# Fitting a nanobody to a carbohydrate-binding family 25 protein

The surface this nanobody covers combines a helical patch bearing leucine and serine, a strand with an exposed tryptophan, and loops rich in asparagine. It belongs to a carbohydrate-binding family 25 protein from Eubacteriales, possibly one domain of it.

Target sequence: MDIRESHPTIDMRNNYSADESAGVTVYPTPITQGEHINVIYNGLLAKSGADGIWLHYGFGPHNNWHDVKDLKMFKTGRGWEHTFQVTDPTRLNFCFKDSANNWDNNNGLNWSFEIHHGKTY

Starting nanobody: QVQLQESGGGLVQPGGSLRLSCAASGFTLSDYSNRWYRQAPGEEREFVAFISISGSYTNYADSVKGRFTISRDNGKNTLYLQMNSLKPEDTAVYFCVAQRGPFDQSWGQGTQVTVSS

Structures and binding changes alike are computed rather than measured, and reflect how a prediction model judges each variant's interface. Numbering runs sequentially along each chain, not by an antibody scheme. Each step mutates the best binder so far, called the parent sequence.

## Step 1: p.Ser33Asn and p.Gly101Asp

Binder Ser33 in CDR1 rests against target Asn102, while Gly101 in CDR3 grazes target Trp103 and Asn105. Relative to the parent sequence, predicted binding deteriorates sharply. No reliable pose emerges, so the pair is dropped with the blame unassigned.

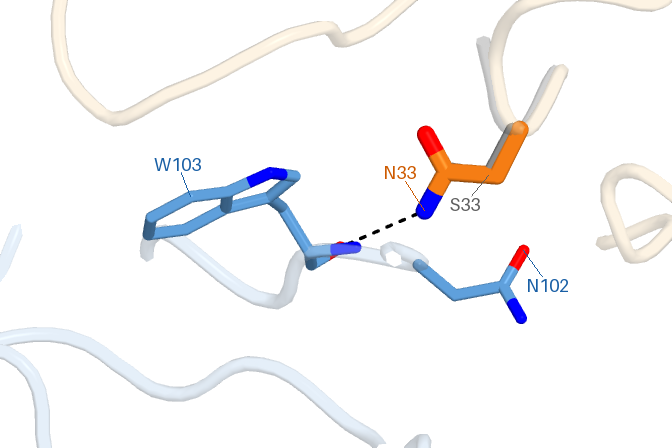
The p.Ser33Asn site, with the old side chain gray, the new one orange, and target Asn102 and Trp103 blue. The close-ups each come from a single predicted structure, whose polar contacts are dashed; the description keeps to bonds found in a majority of the models.

## Step 2: p.Gln99Leu

Gln99 in CDR3 hydrogen-bonds to the backbone of target Trp103. In the modelled complex, the mutation is roughly affinity-neutral. Leucine lies against target Trp103 and Asn105, and binder Phe50 and Asn59 gain contacts with target Ser48. These may just offset the lost bond, and the parent sequence stays.

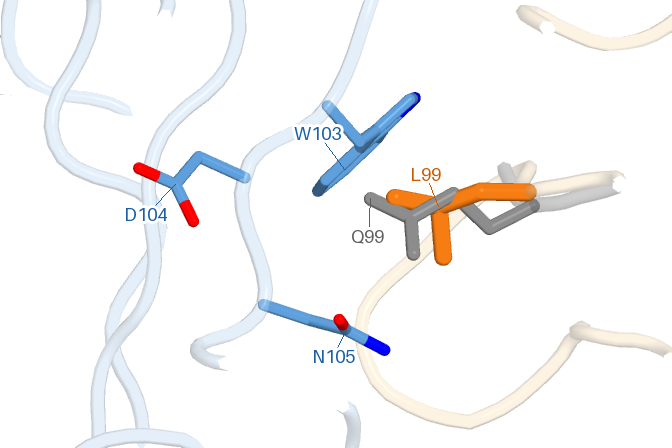
The p.Gln99Leu site beside target Trp103, Asp104 and Asn105.

## Step 3: p.Arg100Trp

Arg100 in CDR3 leans on target Trp103. Per the model, tryptophan probably lowers affinity greatly. The binder cannot be placed with confidence, leaving the cause unclear, and the mutation is set aside.

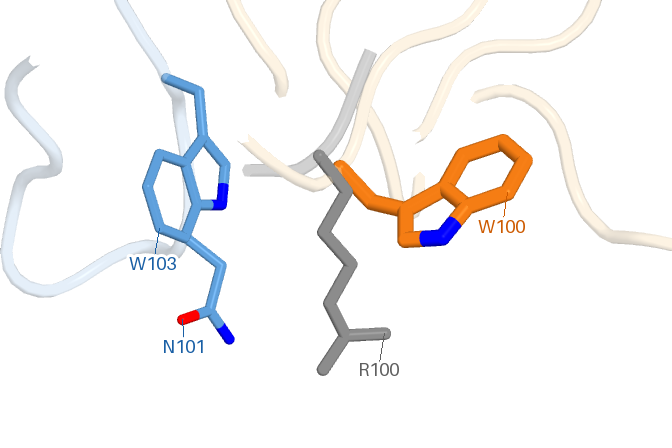
The p.Arg100Trp site beside target Asn101 and Trp103.

## Step 4: p.Phe50Asp

Phe50 in CDR2 sits against target Leu44 and Asn102. Compared with the parent sequence, the variant shows a large loss of predicted affinity and is discarded. There is no dependable pose, but a short, charged side chain is plausibly a poor cover for a hydrophobic leucine.

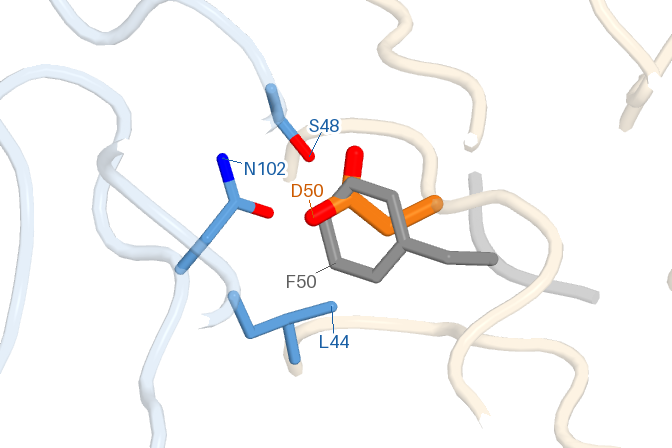
The p.Phe50Asp site with target Leu44, Ser48 and Asn102.

## Step 5: p.Ser33Asn and p.Arg100Phe

Binder Ser33 and Arg100 contact target Asn102 and Trp103, respectively. With both replaced, computed binding comes out far weaker, with no trustworthy pose, and neither is kept. Asn33 has now appeared in two losing pairs, which hints at limited room without isolating its effect.

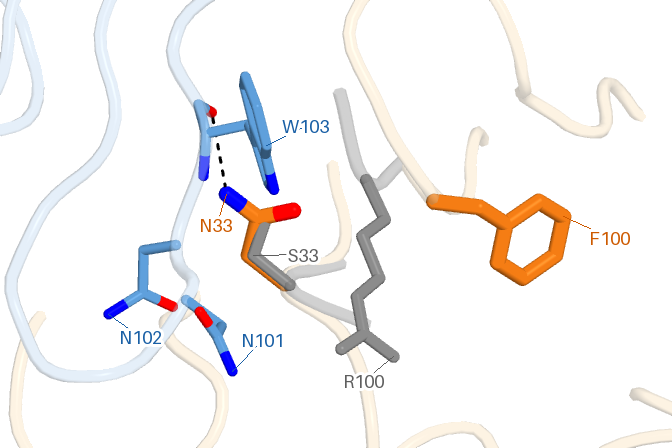
The p.Ser33Asn and p.Arg100Phe sites with target Asn101, Asn102 and Trp103.

## Step 6: p.Arg35Lys

Arg35 in CDR1 touches target Leu44 and hydrogen-bonds to the backbone of target Trp103. The variant is predicted to bind less strongly than the parent sequence. Lysine still meets Leu44, and binder Phe50 gains target Ser48, but the hydrogen bond disappears. Keeping a charge without that partner may be the cost, and lysine is not adopted.

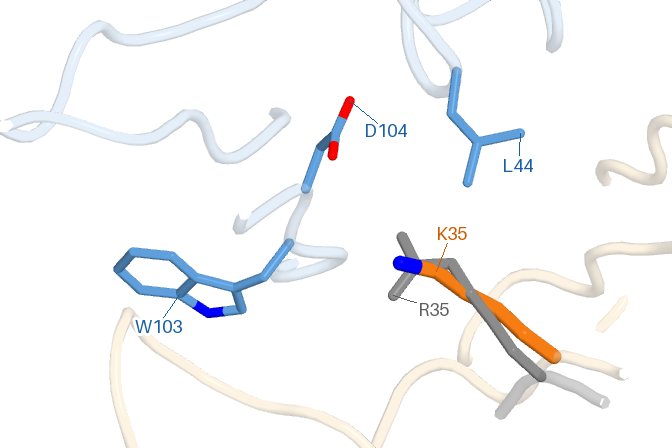
The p.Arg35Lys site with target Leu44, Trp103 and Asp104.

## Step 7: p.Gln99Leu and p.Gln105Met

In CDR3, Gln99 hydrogen-bonds to the target's Trp103 backbone, and Gln105 to its Asn105 and Gly108 backbone. Relative to the parent sequence, predicted binding improves, and both mutations carry forward. Leu99 covers target Trp103 and Asn105, while Met105 lies against target Asn107. Because leucine alone is neutral, methionine seems to contribute, either itself or in partnership. Even polar residues offer surfaces for nonpolar packing.

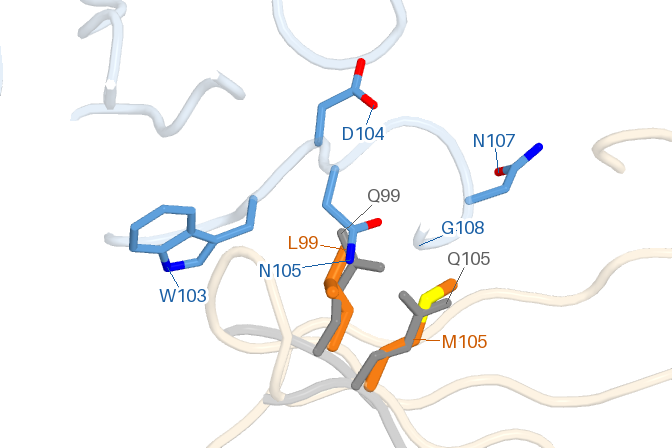
The p.Gln99Leu and p.Gln105Met sites with target Trp103, Asn105, Asn107 and Gly108.

## Step 8: p.Arg100Trp

Binder Arg100 now only brushes target Trp103. In this complex, the mutation is modelled as affinity-reducing and is not retained. The Trp100 backbone hydrogen-bonds to target Trp103, and binder Tyr57 to target Asp98, but binder Met105 leaves target Asn107. That lost packing may outweigh the new bonds.

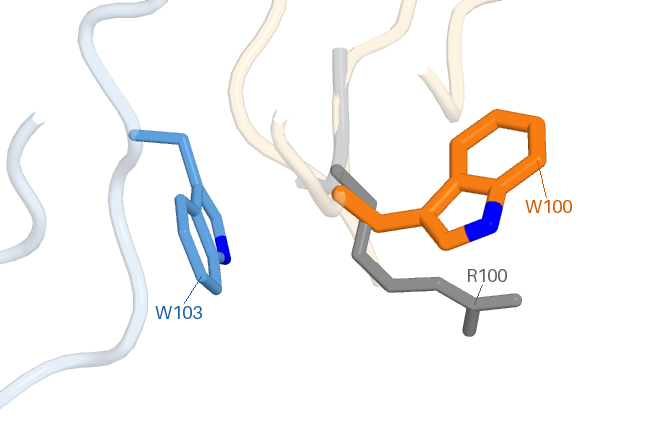
The p.Arg100Trp site beside target Trp103.

## Step 9: p.Phe50Gln and p.Tyr57Gly

In CDR2, Phe50 presses against target Leu44, Ser48 and Asn102, while Tyr57 skims target Ser48 and Gly49. Per the model, the pair probably lowers affinity, so it is dropped. Gln50 makes only glancing contacts and Gly57 none that persist. Binder Gly101 gains a backbone bond to target Asn105, but binder Pro102 slips off target Trp103. Lost aromatic bulk is a likely cause, though neither mutation is isolated.

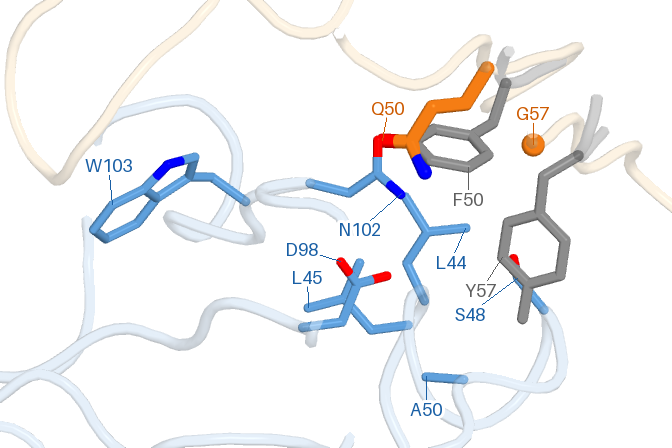
The p.Phe50Gln and p.Tyr57Gly sites with target Leu44, Ser48, Asn102 and Trp103.

## Step 10: p.Leu99Arg and p.Met105Asp

Binder Leu99 rests on target Trp103 and Asn105, and binder Met105 on target Asn107. Compared with the parent sequence, the variant shows a steep loss of computed affinity and is rejected. No convincing pose results; charges may suit these packing sites poorly, since burying them means stripping away water.

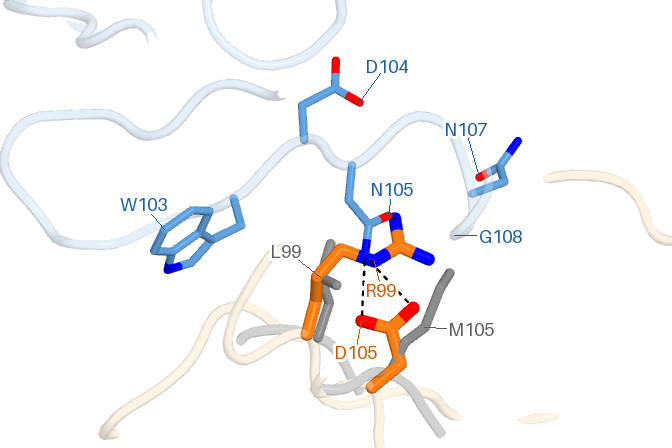
The p.Leu99Arg and p.Met105Asp sites with target Trp103, Asn105 and Asn107.

## Step 11: p.Ile53Phe and p.Pro102Leu

Ile53 in CDR2 touches target Asn101 and bonds through its backbone to target Asn102. Pro102 in CDR3 nestles among target His56, Trp65, Cys95 and Trp103, its backbone bonding to target Asn105 and Asn110. With both mutations, predicted binding comes out much weaker, without a credible pose, and neither is kept. Proline's compact, rigid ring may be needed in that pocket, although the bulky phenylalanine could also be responsible.

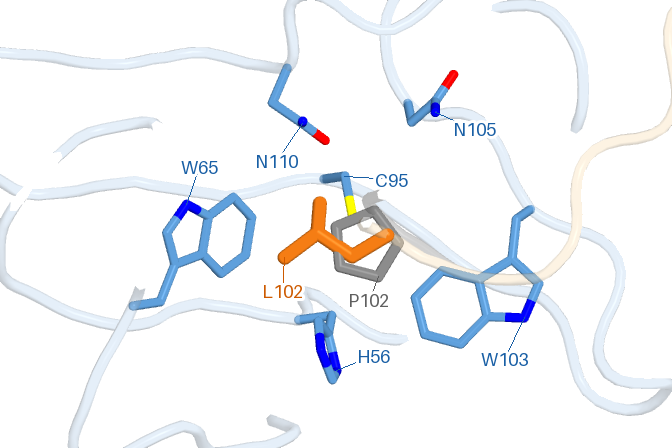
The p.Pro102Leu mutation laid onto the earlier design's pose, among target His56, Trp65, Cys95 and Trp103.

## Step 12: p.Ile53Met

Binder Ile53 meets target Asn101 and makes its backbone bond to target Asn102. The variant is expected to bind about as strongly as the parent sequence, which stays. Methionine preserves both interactions, suggesting that either aliphatic shape serves.

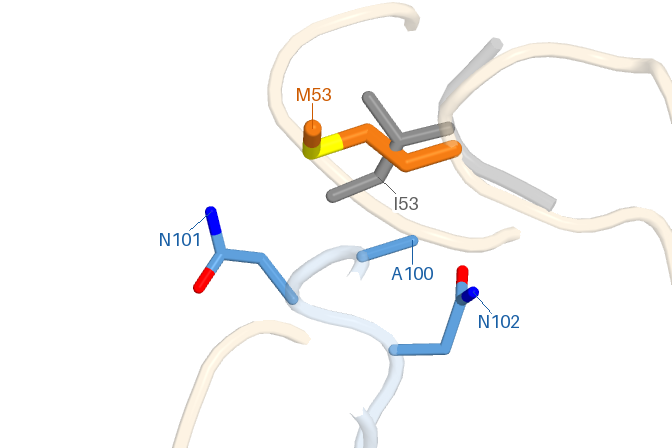
The p.Ile53Met site with target Ala100, Asn101 and Asn102.

## Step 13: p.Leu99Gln

Binder Leu99, lying against target Trp103 and Asn105, reverts to glutamine. Relative to the parent sequence, modelled binding deteriorates, so leucine remains. Glutamine still touches Trp103 and hydrogen-bonds to Asn105. With binder Met105 present, nonpolar packing apparently serves better here, suggesting that the mutations of step 7 cooperate.

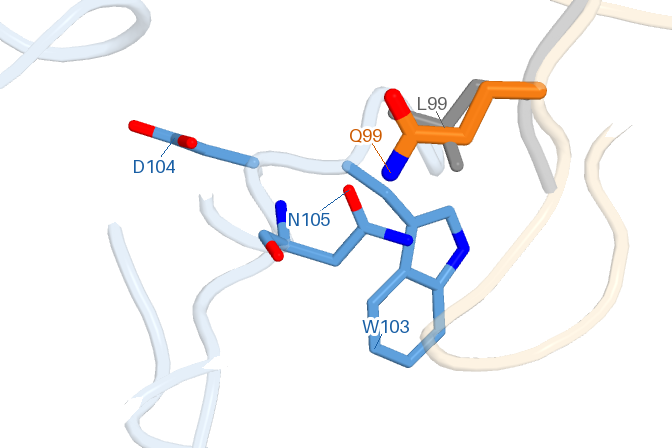
The p.Leu99Gln site with target Trp103, Asp104 and Asn105.

## Step 14: p.Arg35Leu

Binder Arg35 contacts target Leu44 and bonds to the target's Trp103 backbone. The mutation is predicted to be affinity-enhancing and joins the parent sequence. Leucine scarcely reaches Leu44, but binder Gly101 gains a backbone bond to target Asn105, and binder Met105 reaches target Gly108. Lysine and leucine both forfeit arginine's bond, so removing the charge may be what helps, perhaps letting CDR3 settle.

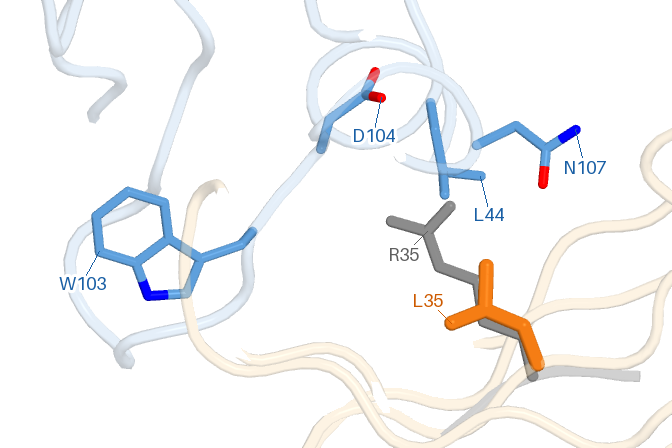
The p.Arg35Leu site with target Leu44, Trp103, Asp104 and Asn107.

## Step 15: p.Asn59Asp and p.Leu99Trp

Asn59 in CDR2 touches target Leu44 and hydrogen-bonds to target Ser48; binder Leu99 covers target Trp103 and Asn105. Per the model, the pair probably lowers affinity severely, and it is discarded. Without a reliable pose, added charge and excess bulk both remain possible causes.

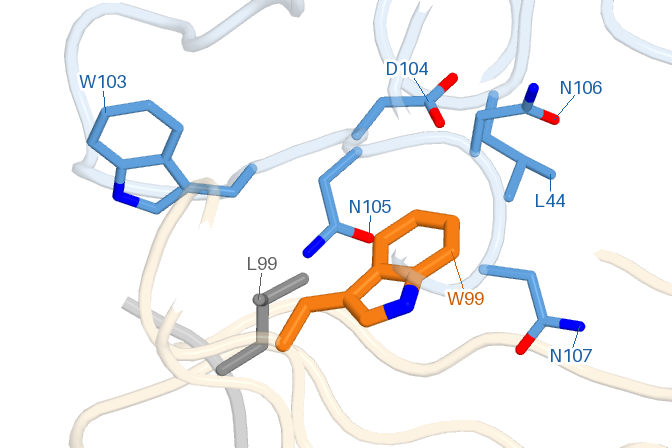
The p.Leu99Trp site with target Leu44, Trp103, Asn105 and Asn107.

## Step 16: p.Gly101Ser

Binder Gly101 bonds through its backbone to target Asn105. Compared with the parent sequence, the variant shows a large loss of predicted affinity, so glycine stays. Serine touches target Trp103, and the binder's Arg100 backbone bonds to it, but the backbone bonds from position 101 to target Asn105 and from Pro102 to target Asn110 vanish. Glycine probably permits a loop shape that a side chain disturbs.

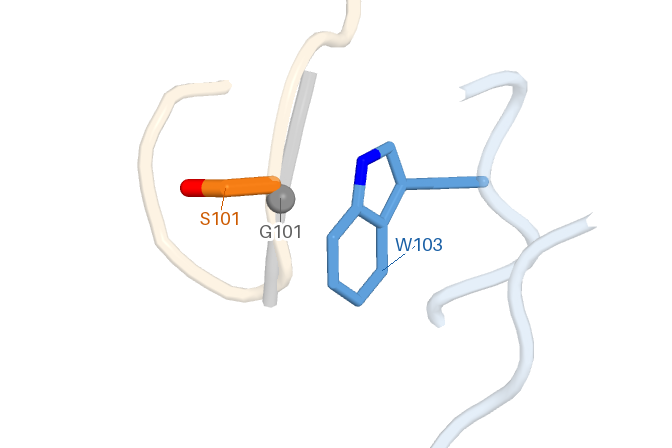
The p.Gly101Ser site beside target Trp103.

## Step 17: p.Leu99Gln and p.Arg100Ala

Binder Leu99 sits on target Trp103 and Asn105, while Arg100 grazes target Asn101 and Trp103. With this pair, computed binding comes out far weaker, and both are dropped. Gln99 keeps the Trp103 contact, which Ala100 makes only faintly. Binder Gln99 and Asp104 hydrogen-bond to target Asn105, but binder Met105 loses target Asn107 and Gly108. Again, new bonds seem not to repay lost packing.

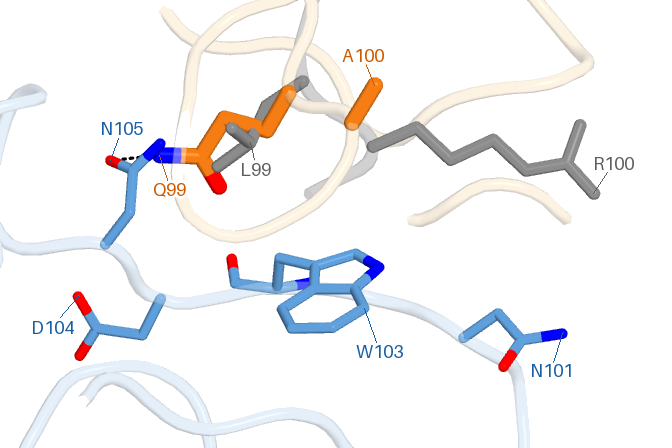
The p.Leu99Gln and p.Arg100Ala sites with target Asn101, Trp103 and Asn105.

## Step 18: p.Tyr57Met and p.Arg100Trp

Binder Tyr57 lightly touches target Ser48, and binder Arg100 brushes target Asn101 and Trp103. The variant is predicted to bind more strongly than the parent sequence, and both mutations are kept. Met57 settles against target Ser48 and Gly49, and the Trp100 backbone bonds to target Trp103, although binder Met105 loses target Gly108. Tryptophan alone loses in earlier backgrounds, so its acceptance may depend on Met57 or Leu35; neither new mutation can take sole credit.

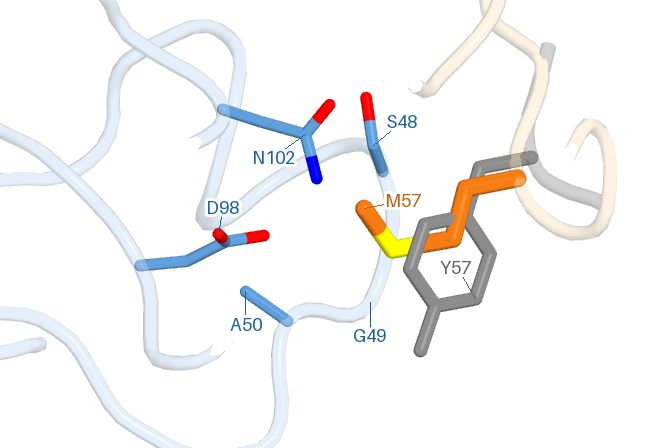
The p.Tyr57Met site with target Ser48, Gly49, Ala50 and Asp98.

## What this target wants from a binder

The best design carries p.Arg35Leu, p.Tyr57Met, p.Gln99Leu, p.Arg100Trp and p.Gln105Met. Its interface is confidently modelled, and its predicted binding is far better than the starting nanobody's.

Final sequence: QVQLQESGGGLVQPGGSLRLSCAASGFTLSDYSNLWYRQAPGEEREFVAFISISGSMTNYADSVKGRFTISRDNGKNTLYLQMNSLKPEDTAVYFCVALWGPFDMSWGQGTQVTVSS

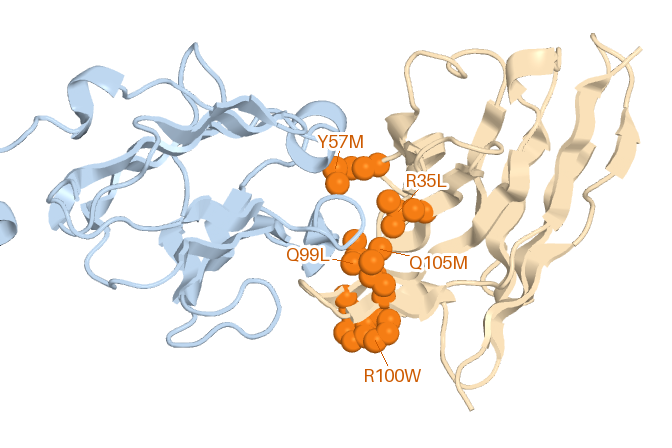
The final complex, with the target pale blue, the binder pale orange, and side chains that differ from the start as orange spheres.

The predictions favor a CDR3 that lays its backbone along target Trp103, Asn105 and Asn110. Binder Gly101 appears to allow that shape, Pro102 fills the pocket lined by target His56, Trp65, Cys95 and Trp103, and Phe103 covers target Asn63 and Trp65. On either side, moderately sized nonpolar residues, binder Leu99 and Met105, do best together.

At the target's helical patch, the favored binder keeps aromatic Phe47 and Phe50 against target Leu44, neutral Asn59 bonded to target Ser48, and uncharged leucine at position 35. Small Ser33 and an aliphatic residue at position 53 face target Asn102 and Asn101. Binder Met57 and Trp100 are supported only as a pair in this background.

The predictions argue against aspartate at binder position 50, lysine at 35 and serine at 101. Less conclusively, because the evidence comes from paired mutations, they discourage charges at 59, 99 and 105, enlarging Ser33, and replacing Pro102. Extra hydrogen bonds are not enough when established packing or loop shape is lost.